# Side-chain replacements in a minibinder against a haem-binding domain protein

The target is a haem-binding domain-containing protein from Flavobacteriales, possibly a single domain of the full protein.

Target sequence: MKMNRRKVGIGLLIVIIGIQFIRPNKPVIQQATLDDIILFNKPTDEVKRLLKNACYDCHSNETKSYWYSNIAPLAWIIDKDISQGRNKLNFSNWEKNTLGEKIELAGEIMHQMYEGGMPLKEYVIMHSEANLSKKEKNKITNWINSLID

Starting minibinder sequence: QHHPDLSPFLYAFYTELLMKLDELHAIAKEDKDYMEANMLMVEVKKMMYTGADEKAAKKFYKKFMKFSKKVKAKAAA

The predicted pose of the binder on its target:
Amino acid sequence: MKMNRRKVGIGLLIVIIGIQFIRPNKPVIQQATLDDIILFNKPTDEVKRLLKNACYDCHSNETKSYWYSNIAPLAWIIDKDISQGRNKLNFSNWEKNTLGEKIELAGEIMHQMYEGGMPLKEYVIMHSEANLSKKEKNKITNWINSLID
Amino acid sequence: QHHPDLSPFLYAFYTELLMKLDELHAIAKEDKDYMEANMLMVEVKKMMYTGADEKAAKKFYKKFMKFSKKVKAKAAA
């Protein structure tokens, strides 16, 4: 059976419009408090910029809103990535951690930046400012190491 | 901070490792060695915090010596 190309196109358009009303996991945005790693520990402007550009959308309560982050189905993927990232590490809650927890998190941060896939490749594609050089990664990790003395 | 039951020998040993790692960190010519020095310092801080025993310290020392030799050779080149 042959389906009309116009009917297939109209059906796809209806689905695309309809799914825009479905967003079960929209991330909650919150203003920084003194639990925040940046606000409490006051890094240099460069380290602050690097963290904001590369980490804070998925690993803080201060996620920025972009045009594509509100369009389903991409929004659903991004929302899930934010939720998962916040669960693993949330810089907005850094000071709520004990020293032992901070030490564990610092090791995980360094491992992911040195050997792993953070920031995510697809995030870096959309946000070139998140593409950290090895020198920039060293600035972040050196600063974080100073926080767990 | 360190585990309260950490022996004076292990405390001195871990403290000395942190000092040596900081020196290697300062002379590292390659960014990957700079980052590895940071990771090793975090590992020592973890061993001090948890009260890691002599067996763990000996295992780490082998890793430290391998890293130290690599970084010093590159710095001398």

The site spans two helical stretches of the target, Leu99 to Tyr114 and Lys134 to Ile148, plus the loop residue Asp149. Leu99, Ile103, Met110, Tyr114 and Ile148 offer hydrophobic surface, accompanied by Asn138, Asn142, Asn145 and several charged residues.

The 77-residue binder meets this site mainly through its second helix. Residues numbered 99 or above are always the target's, and lower numbers are the binder's. All structures and binding effects described here come from computational prediction, not laboratory measurement. Each trial modifies the running best, initially the starting design.

## Trial 1: His25→Leu/Met39→Thr

Benchmarked against the running best, the His25→Leu/Met39→Thr variant ranks about equally for predicted binding. In helix 1, position 25 loses a marginal contact with the target's Asn142. In helix 2, the shorter threonine only grazes Met110 and Tyr114, against which methionine packs. That packing appears dispensable in this combination. Neither replacement is kept.

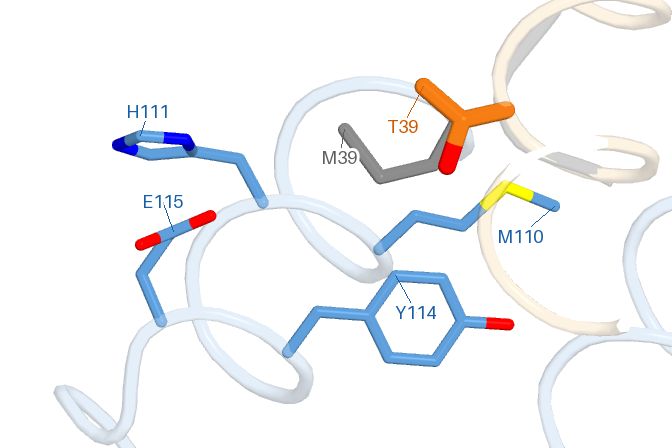
Met39→Thr beside target Met110 and Tyr114, with the old side chain gray, the new one orange and target residues blue. Throughout, dashed lines are the polar contacts of just the one model drawn; the discussion ignores those that don't recur across predictions.

## Trial 2: Lys32→Leu

The Lys32→Leu variant shows better predicted binding. Lysine at this helix 2 position hardly reaches the target's Tyr114, whereas leucine rests against both Tyr114 and Lys134. A compact hydrophobic group probably suits the aromatic ring and the hydrocarbon stem of Lys134, and removing a positive charge may ease repulsion. This variant becomes the running best.

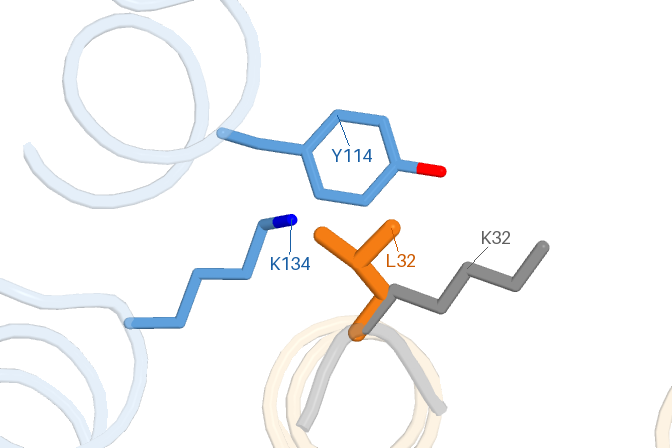
Lys32→Leu with target Tyr114 and Lys134.

## Trial 3: Ala12→Val

For the Ala12→Val variant, the modelled interface binds about as well as before. Neither side chain at this helix 1 position makes lasting contact with the target, which likely explains the indifference. Ala12 stays.

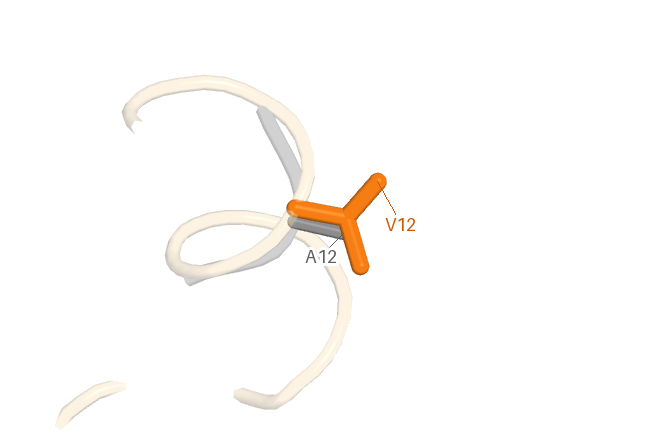
Ala12→Val, with no target residue near enough to draw.

## Trial 4: Met39→Leu/Lys45→Ile

The Met39→Leu/Lys45→Ile variant is expected to bind far more weakly than the running best and is set aside. Lys45, in helix 2, forms hydrogen bonds with the target's Asn145, including its backbone, lies against Ile148 and makes a salt bridge with Asp149. The variant cannot be placed reliably, so its contacts are unknown. Isoleucine cannot supply those polar interactions, although branching at position 39, beside Met110 and Tyr114, may also matter.

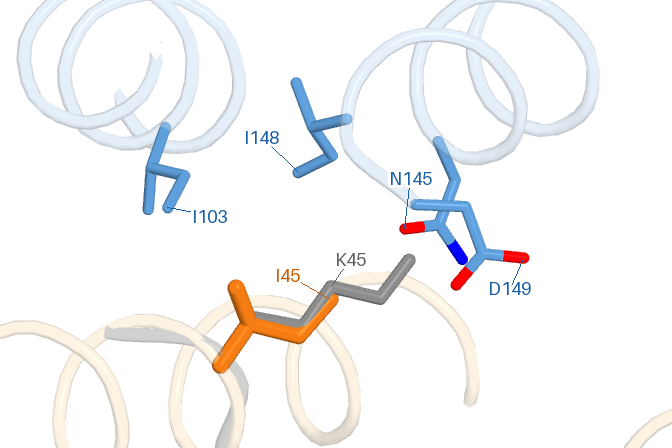
Lys45→Ile, overlaid on the earlier design's pose, with target Asn145, Ile148 and Asp149.

## Trial 5: Met35→Tyr

Against the running best, the Met35→Tyr variant ranks far lower for predicted binding. Methionine in helix 2 fits against the target's Tyr114, Lys137 and Asn138, while tyrosine lies against Met110 and Tyr114. The binder's Asp31 also loses its bonds to Lys135 and Asn138, and Leu32 leaves Lys134. The rigid ring seems to displace this end of the helix. Met35 stays.

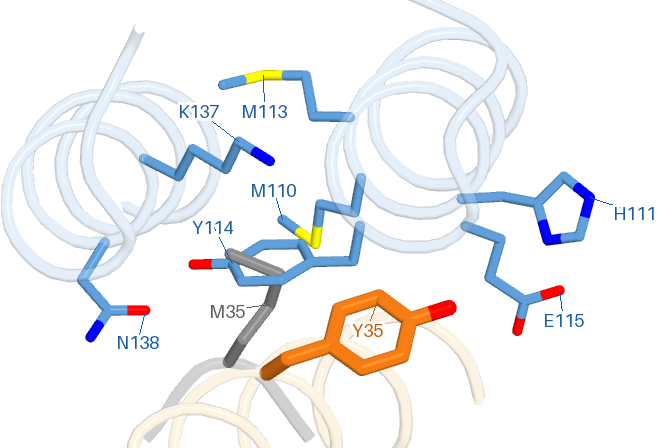
Met35→Tyr with target Met110, Tyr114, Lys137 and Asn138.

## Trial 6: His25→Asn/Leu32→Tyr

The His25→Asn/Leu32→Tyr variant shows poorer computed binding and is dropped. In the running best, His25 and Asn38 both hydrogen-bond to the target's Asn142, and both bonds disappear. Tyr32 keeps leucine's contact with Tyr114 but not with Lys134. A poorer fit at position 32 is plausible, though the two replacements cannot be separated.

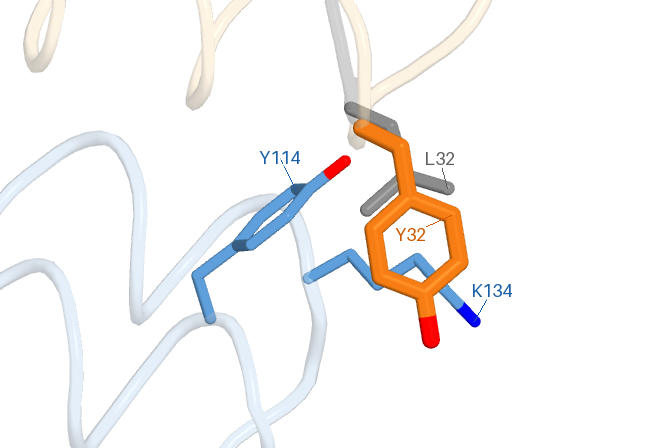
Leu32→Tyr with target Tyr114 and Lys134.

## Trial 7: Asn38→Tyr/Met41→Thr

For the Asn38→Tyr/Met41→Thr variant, the interface is predicted to bind far worse. Midway along helix 2, Asn38 touches the target's Met110 and hydrogen-bonds to Asn142 and Asn145, while Met41 only brushes Asn145. No dependable arrangement emerges for the variant. Tyrosine may be too large here, and threonine may weaken the helix. Neither is kept.

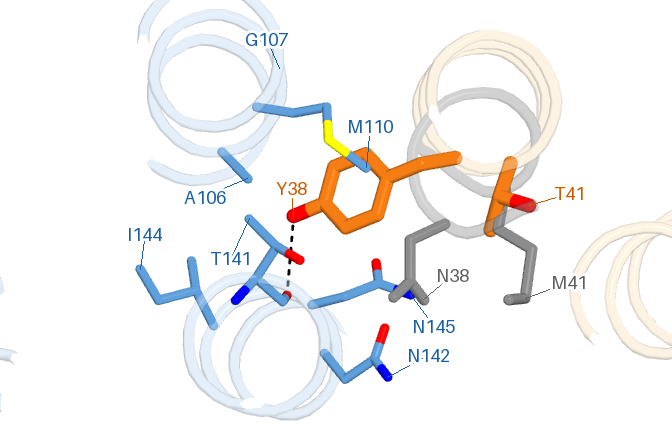
Asn38→Tyr/Met41→Thr with target Met110, Asn142 and Asn145.

## Trial 8: Met41→Gln

The Met41→Gln variant is expected to bind more strongly than the running best. Glutamine has a similar reach to methionine but ends in an amide, turning a glancing contact with the target's Asn145 into a hydrogen bond. That bond probably explains the gain, which comes even though His25 and Asn38 lose theirs to Asn142. Gln41 is carried forward with Leu32.

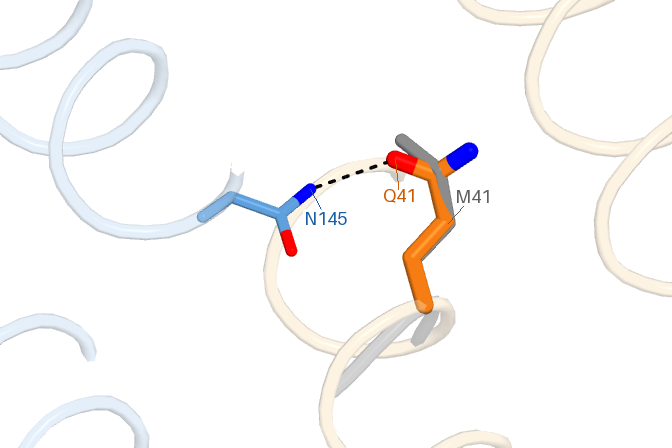
Met41→Gln with target Asn145.

## Trial 9: Lys45→Arg

Benchmarked against the running best, the Lys45→Arg variant ranks far lower for computed binding. Arginine keeps the salt bridge to the target's Asp149 and the contact with Ile148, but loses the hydrogen bonds to Asn145. Positive charge alone thus seems insufficient, and lysine's compact tip may be what reaches both polar partners. Lys45 stays.

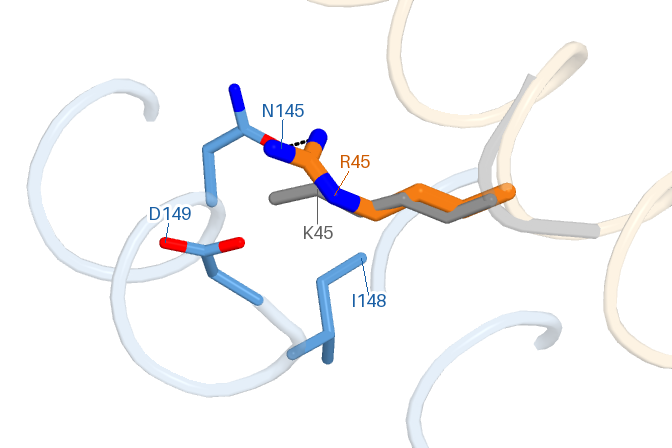
Lys45→Arg with target Asn145, Ile148 and Asp149.

## Trial 10: Asp31→Gln

The Asp31→Gln variant shows poorer predicted binding. At the start of helix 2, aspartate touches the target's Lys134, pairs with Lys135 and has a backbone hydrogen bond with Asn138. Neutral glutamine still contacts these residues but forfeits the salt bridge, a loss that apparently outweighs restored bonds from His25 and Asn38 to Asn142. Asp31 stays.

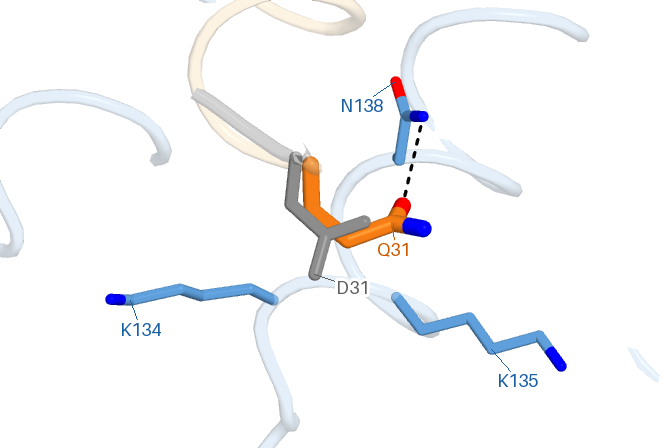
Asp31→Gln with target Lys134, Lys135 and Asn138.

## Trial 11: His25→Leu/Lys46→Ile

For the His25→Leu/Lys46→Ile variant, the modelled interface binds far worse. Position 25 skims the target's Asn142 either way. In helix 2, Ile46 retains lysine's contact with Ile103 but loses both packing and a salt bridge with Glu104. Met35 withdraws from Lys137 and Asn138, and Tyr49 from Leu99, although Tyr34 and Asn38 gain hydrogen bonds to Asn142. The scattered loss of packing may be responsible. Neither replacement is kept.

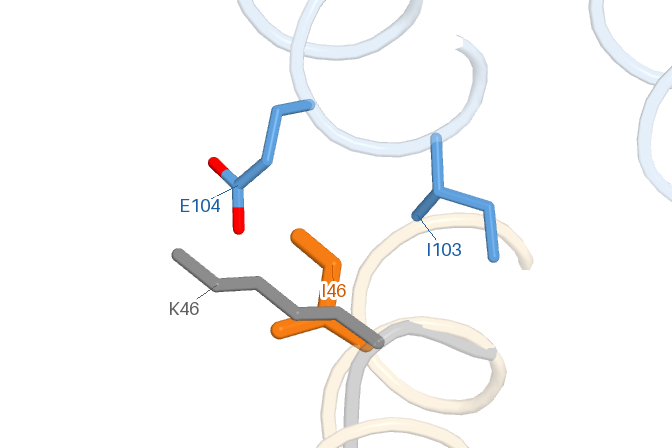
Lys46→Ile with target Ile103 and Glu104.

## Trial 12: Gln41→Gly/Val42→Leu

The Gln41→Gly/Val42→Leu variant is predicted to bind far more weakly than the running best and is dropped. Its position on the target is uncertain. Glycine removes the amide that bonds to Asn145 and tends to loosen helices, while leucine may crowd the space where Val42 meets Met110 and Ile148. Either could account for the decline.

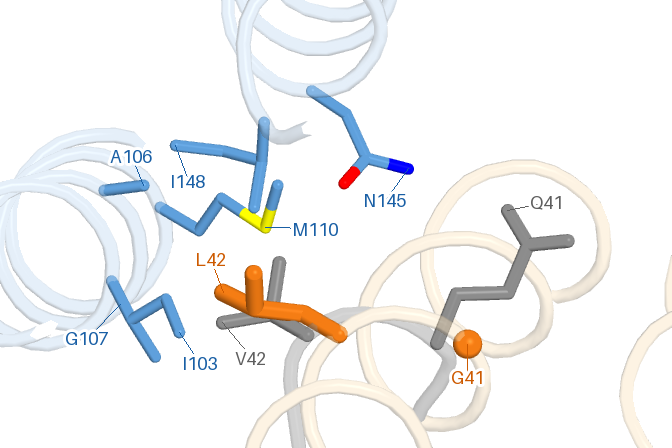
Gln41→Gly/Val42→Leu with target Met110, Asn145 and Ile148.

## Trial 13: Lys45→Leu/Tyr49→Gln

Compared with the running best, the Lys45→Leu/Tyr49→Gln variant ranks far lower for predicted binding, and it yields no trustworthy complex. Leucine cannot reproduce lysine's bonds to the target's Asn145 and Asp149. Glutamine removes the ring that covers Leu99, Gly100 and Ile103 from the far end of helix 2. Both losses may contribute, and the running best stands.

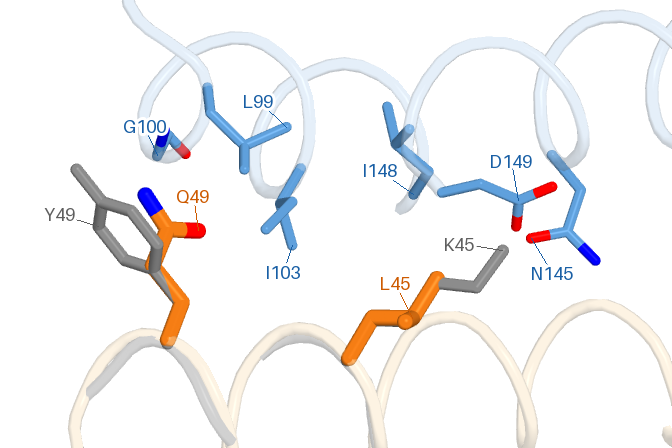
Lys45→Leu/Tyr49→Gln, overlaid on the earlier design's pose, with target Leu99, Ile103, Asn145 and Asp149.

## Trial 14: Leu32→Lys/Tyr61→Phe

The Leu32→Lys/Tyr61→Phe variant shows much poorer modelled binding and is set aside. Lys32 touches the target's Tyr114 but gives up Lys134. Position 61, in helix 3, has no stable target contact with either ring. Losing leucine is the likelier cause, given trial 2, though an effect on the binder's fold is possible.

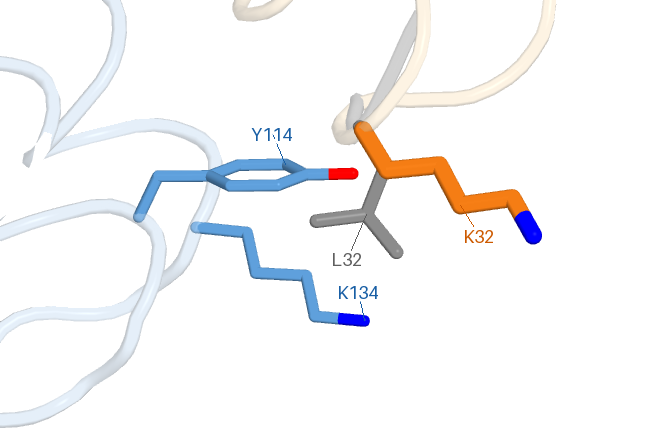
Leu32→Lys with target Tyr114 and Lys134.

## Trial 15: Lys45→Asn

For the Lys45→Asn variant, the interface is computed to bind far worse, and its geometry is unresolved. Asparagine can form hydrogen bonds, but it is uncharged and probably too short to span the target's Asn145, Ile148 and Asp149 as lysine does. Lys45 stays.

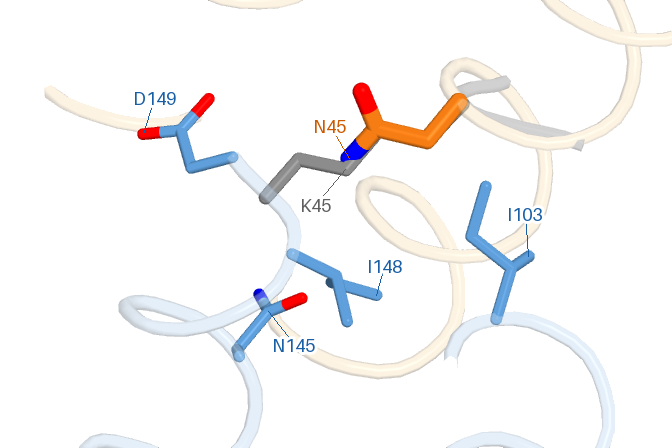
Lys45→Asn with target Asn145, Ile148 and Asp149.

## Trial 16: Asn38→Ser

The Asn38→Ser variant is expected to bind roughly on par with the running best. Serine keeps the contact with the target's Met110 but drops the hydrogen bond to Asn145. That bond seems expendable, perhaps because Gln41 and Lys45 also engage Asn145. The replacement is not carried forward.

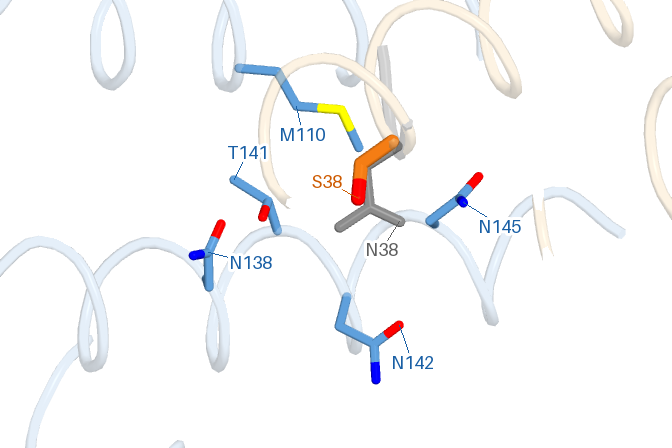
Asn38→Ser with target Met110, Asn142 and Asn145.

## Trial 17: Glu30→Asp/Leu32→Lys

Benchmarked against the running best, the Glu30→Asp/Leu32→Lys variant ranks far lower for modelled binding. Loop position 30 makes no persistent target contact in either form. Lys32 again holds Tyr114 and loses Lys134, while Met35 gains a contact with Thr141. The parallel with trial 14 points to position 32 without isolating it. Neither replacement is kept.

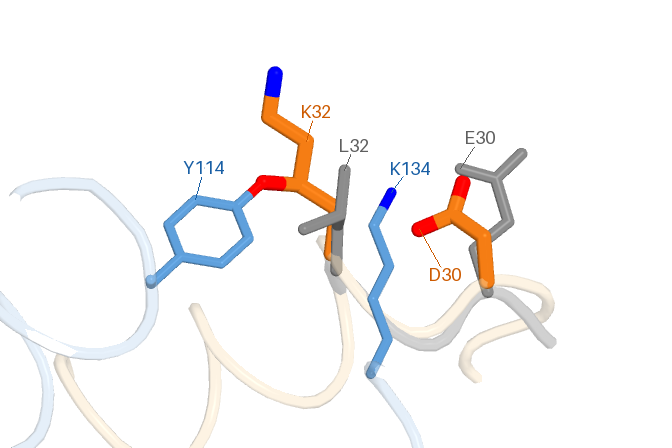
Glu30→Asp/Leu32→Lys with target Tyr114 and Lys134.

## Trial 18: Asp31→Tyr

The Asp31→Tyr variant shows much poorer predicted binding, with no reliable placement on the target. Like glutamine, tyrosine lacks the charge to pair with Lys135, and its bulk may also crowd Lys134 and Asn138. Asp31 stays.

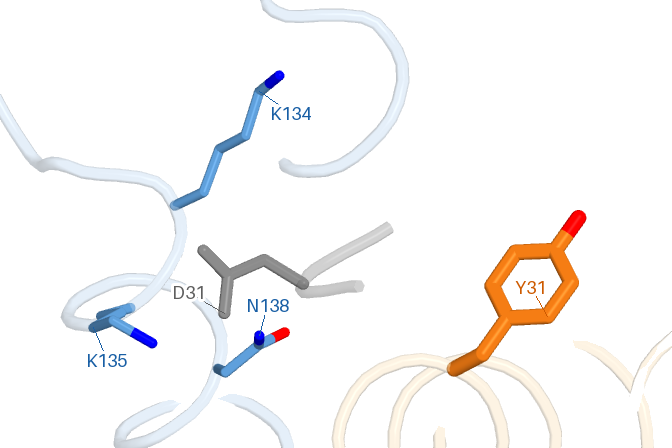
Asp31→Tyr, overlaid on the earlier design's pose, with target Lys134, Lys135 and Asn138.

## Trial 19: His25→Lys/Lys46→Tyr

For the His25→Lys/Lys46→Tyr variant, the interface is predicted to bind far better. The longer Lys25 hydrogen-bonds to the target's Asn142, which histidine scarcely reaches in the running best. Tyr46 gives up the salt bridge with Glu104 but, unlike isoleucine, stays packed against both Ile103 and Glu104. Tyr34 gains a hydrogen bond to Asn142, and Met35 a backbone hydrogen bond with Asn138. Added bonding with preserved packing may explain the gain, but neither replacement can be credited alone. Both are kept.

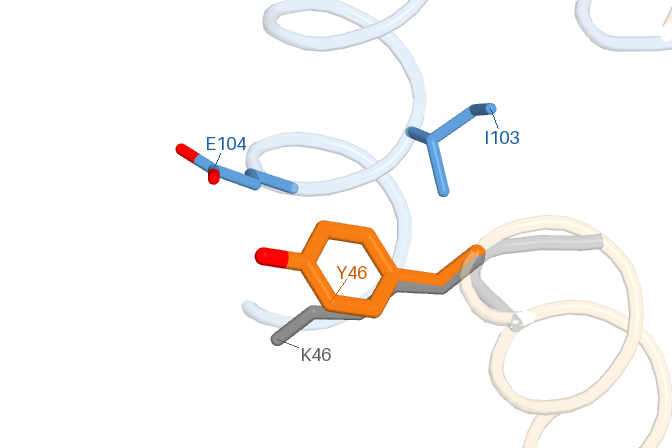
Lys46→Tyr with target Ile103 and Glu104.

## The final design: His25→Lys/Lys32→Leu/Met41→Gln/Lys46→Tyr

The trial 19 variant is the best overall. It ranks far above the starting design for predicted binding, and its interface is modelled with confidence.

Final sequence: QHHPDLSPFLYAFYTELLMKLDELKAIAKEDLDYMEANMLQVEVKYMMYTGADEKAAKKFYKKFMKFSKKVKAKAAA

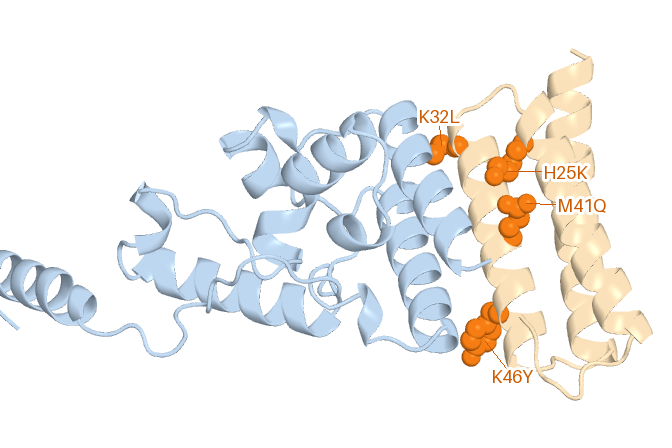
The final complex, with the target pale blue, the binder pale orange and side chains that differ from the start as orange spheres.

## What this target wants from a binder

The predictions favor a helix that covers the target's hydrophobic surface and is secured by two charge pairs. The clearest requirement is the binder's Lys45, which engages Asn145, Ile148 and Asp149 together, and for which even arginine is a poor substitute. At the helix's start, they favor acidic Asp31 facing Lys135, hydrophobic Leu32 against Tyr114 and Lys134, and flexible Met35 beside Tyr114 and Lys137.

The target's asparagines appear to reward polar partners with enough reach: Gln41 for Asn145 and Lys25 for Asn142. The support for Lys25 is shared with Tyr46, whose ring lies on Ile103 and Glu104. The binder's compact Val42 and aromatic Tyr49 are sensible to retain, although each is tested only alongside another replacement. There is apparent latitude for valine at 12, serine at 38 and, in one pairing, threonine at 39.

The predictions argue against replacing Lys45, neutralizing Asp31, placing lysine at 32 or putting a bulky ring at 31 or 35. On the weaker evidence of paired replacements, they also disfavor tyrosine at 32 or 38, glycine or threonine at 41, and isoleucine at 46.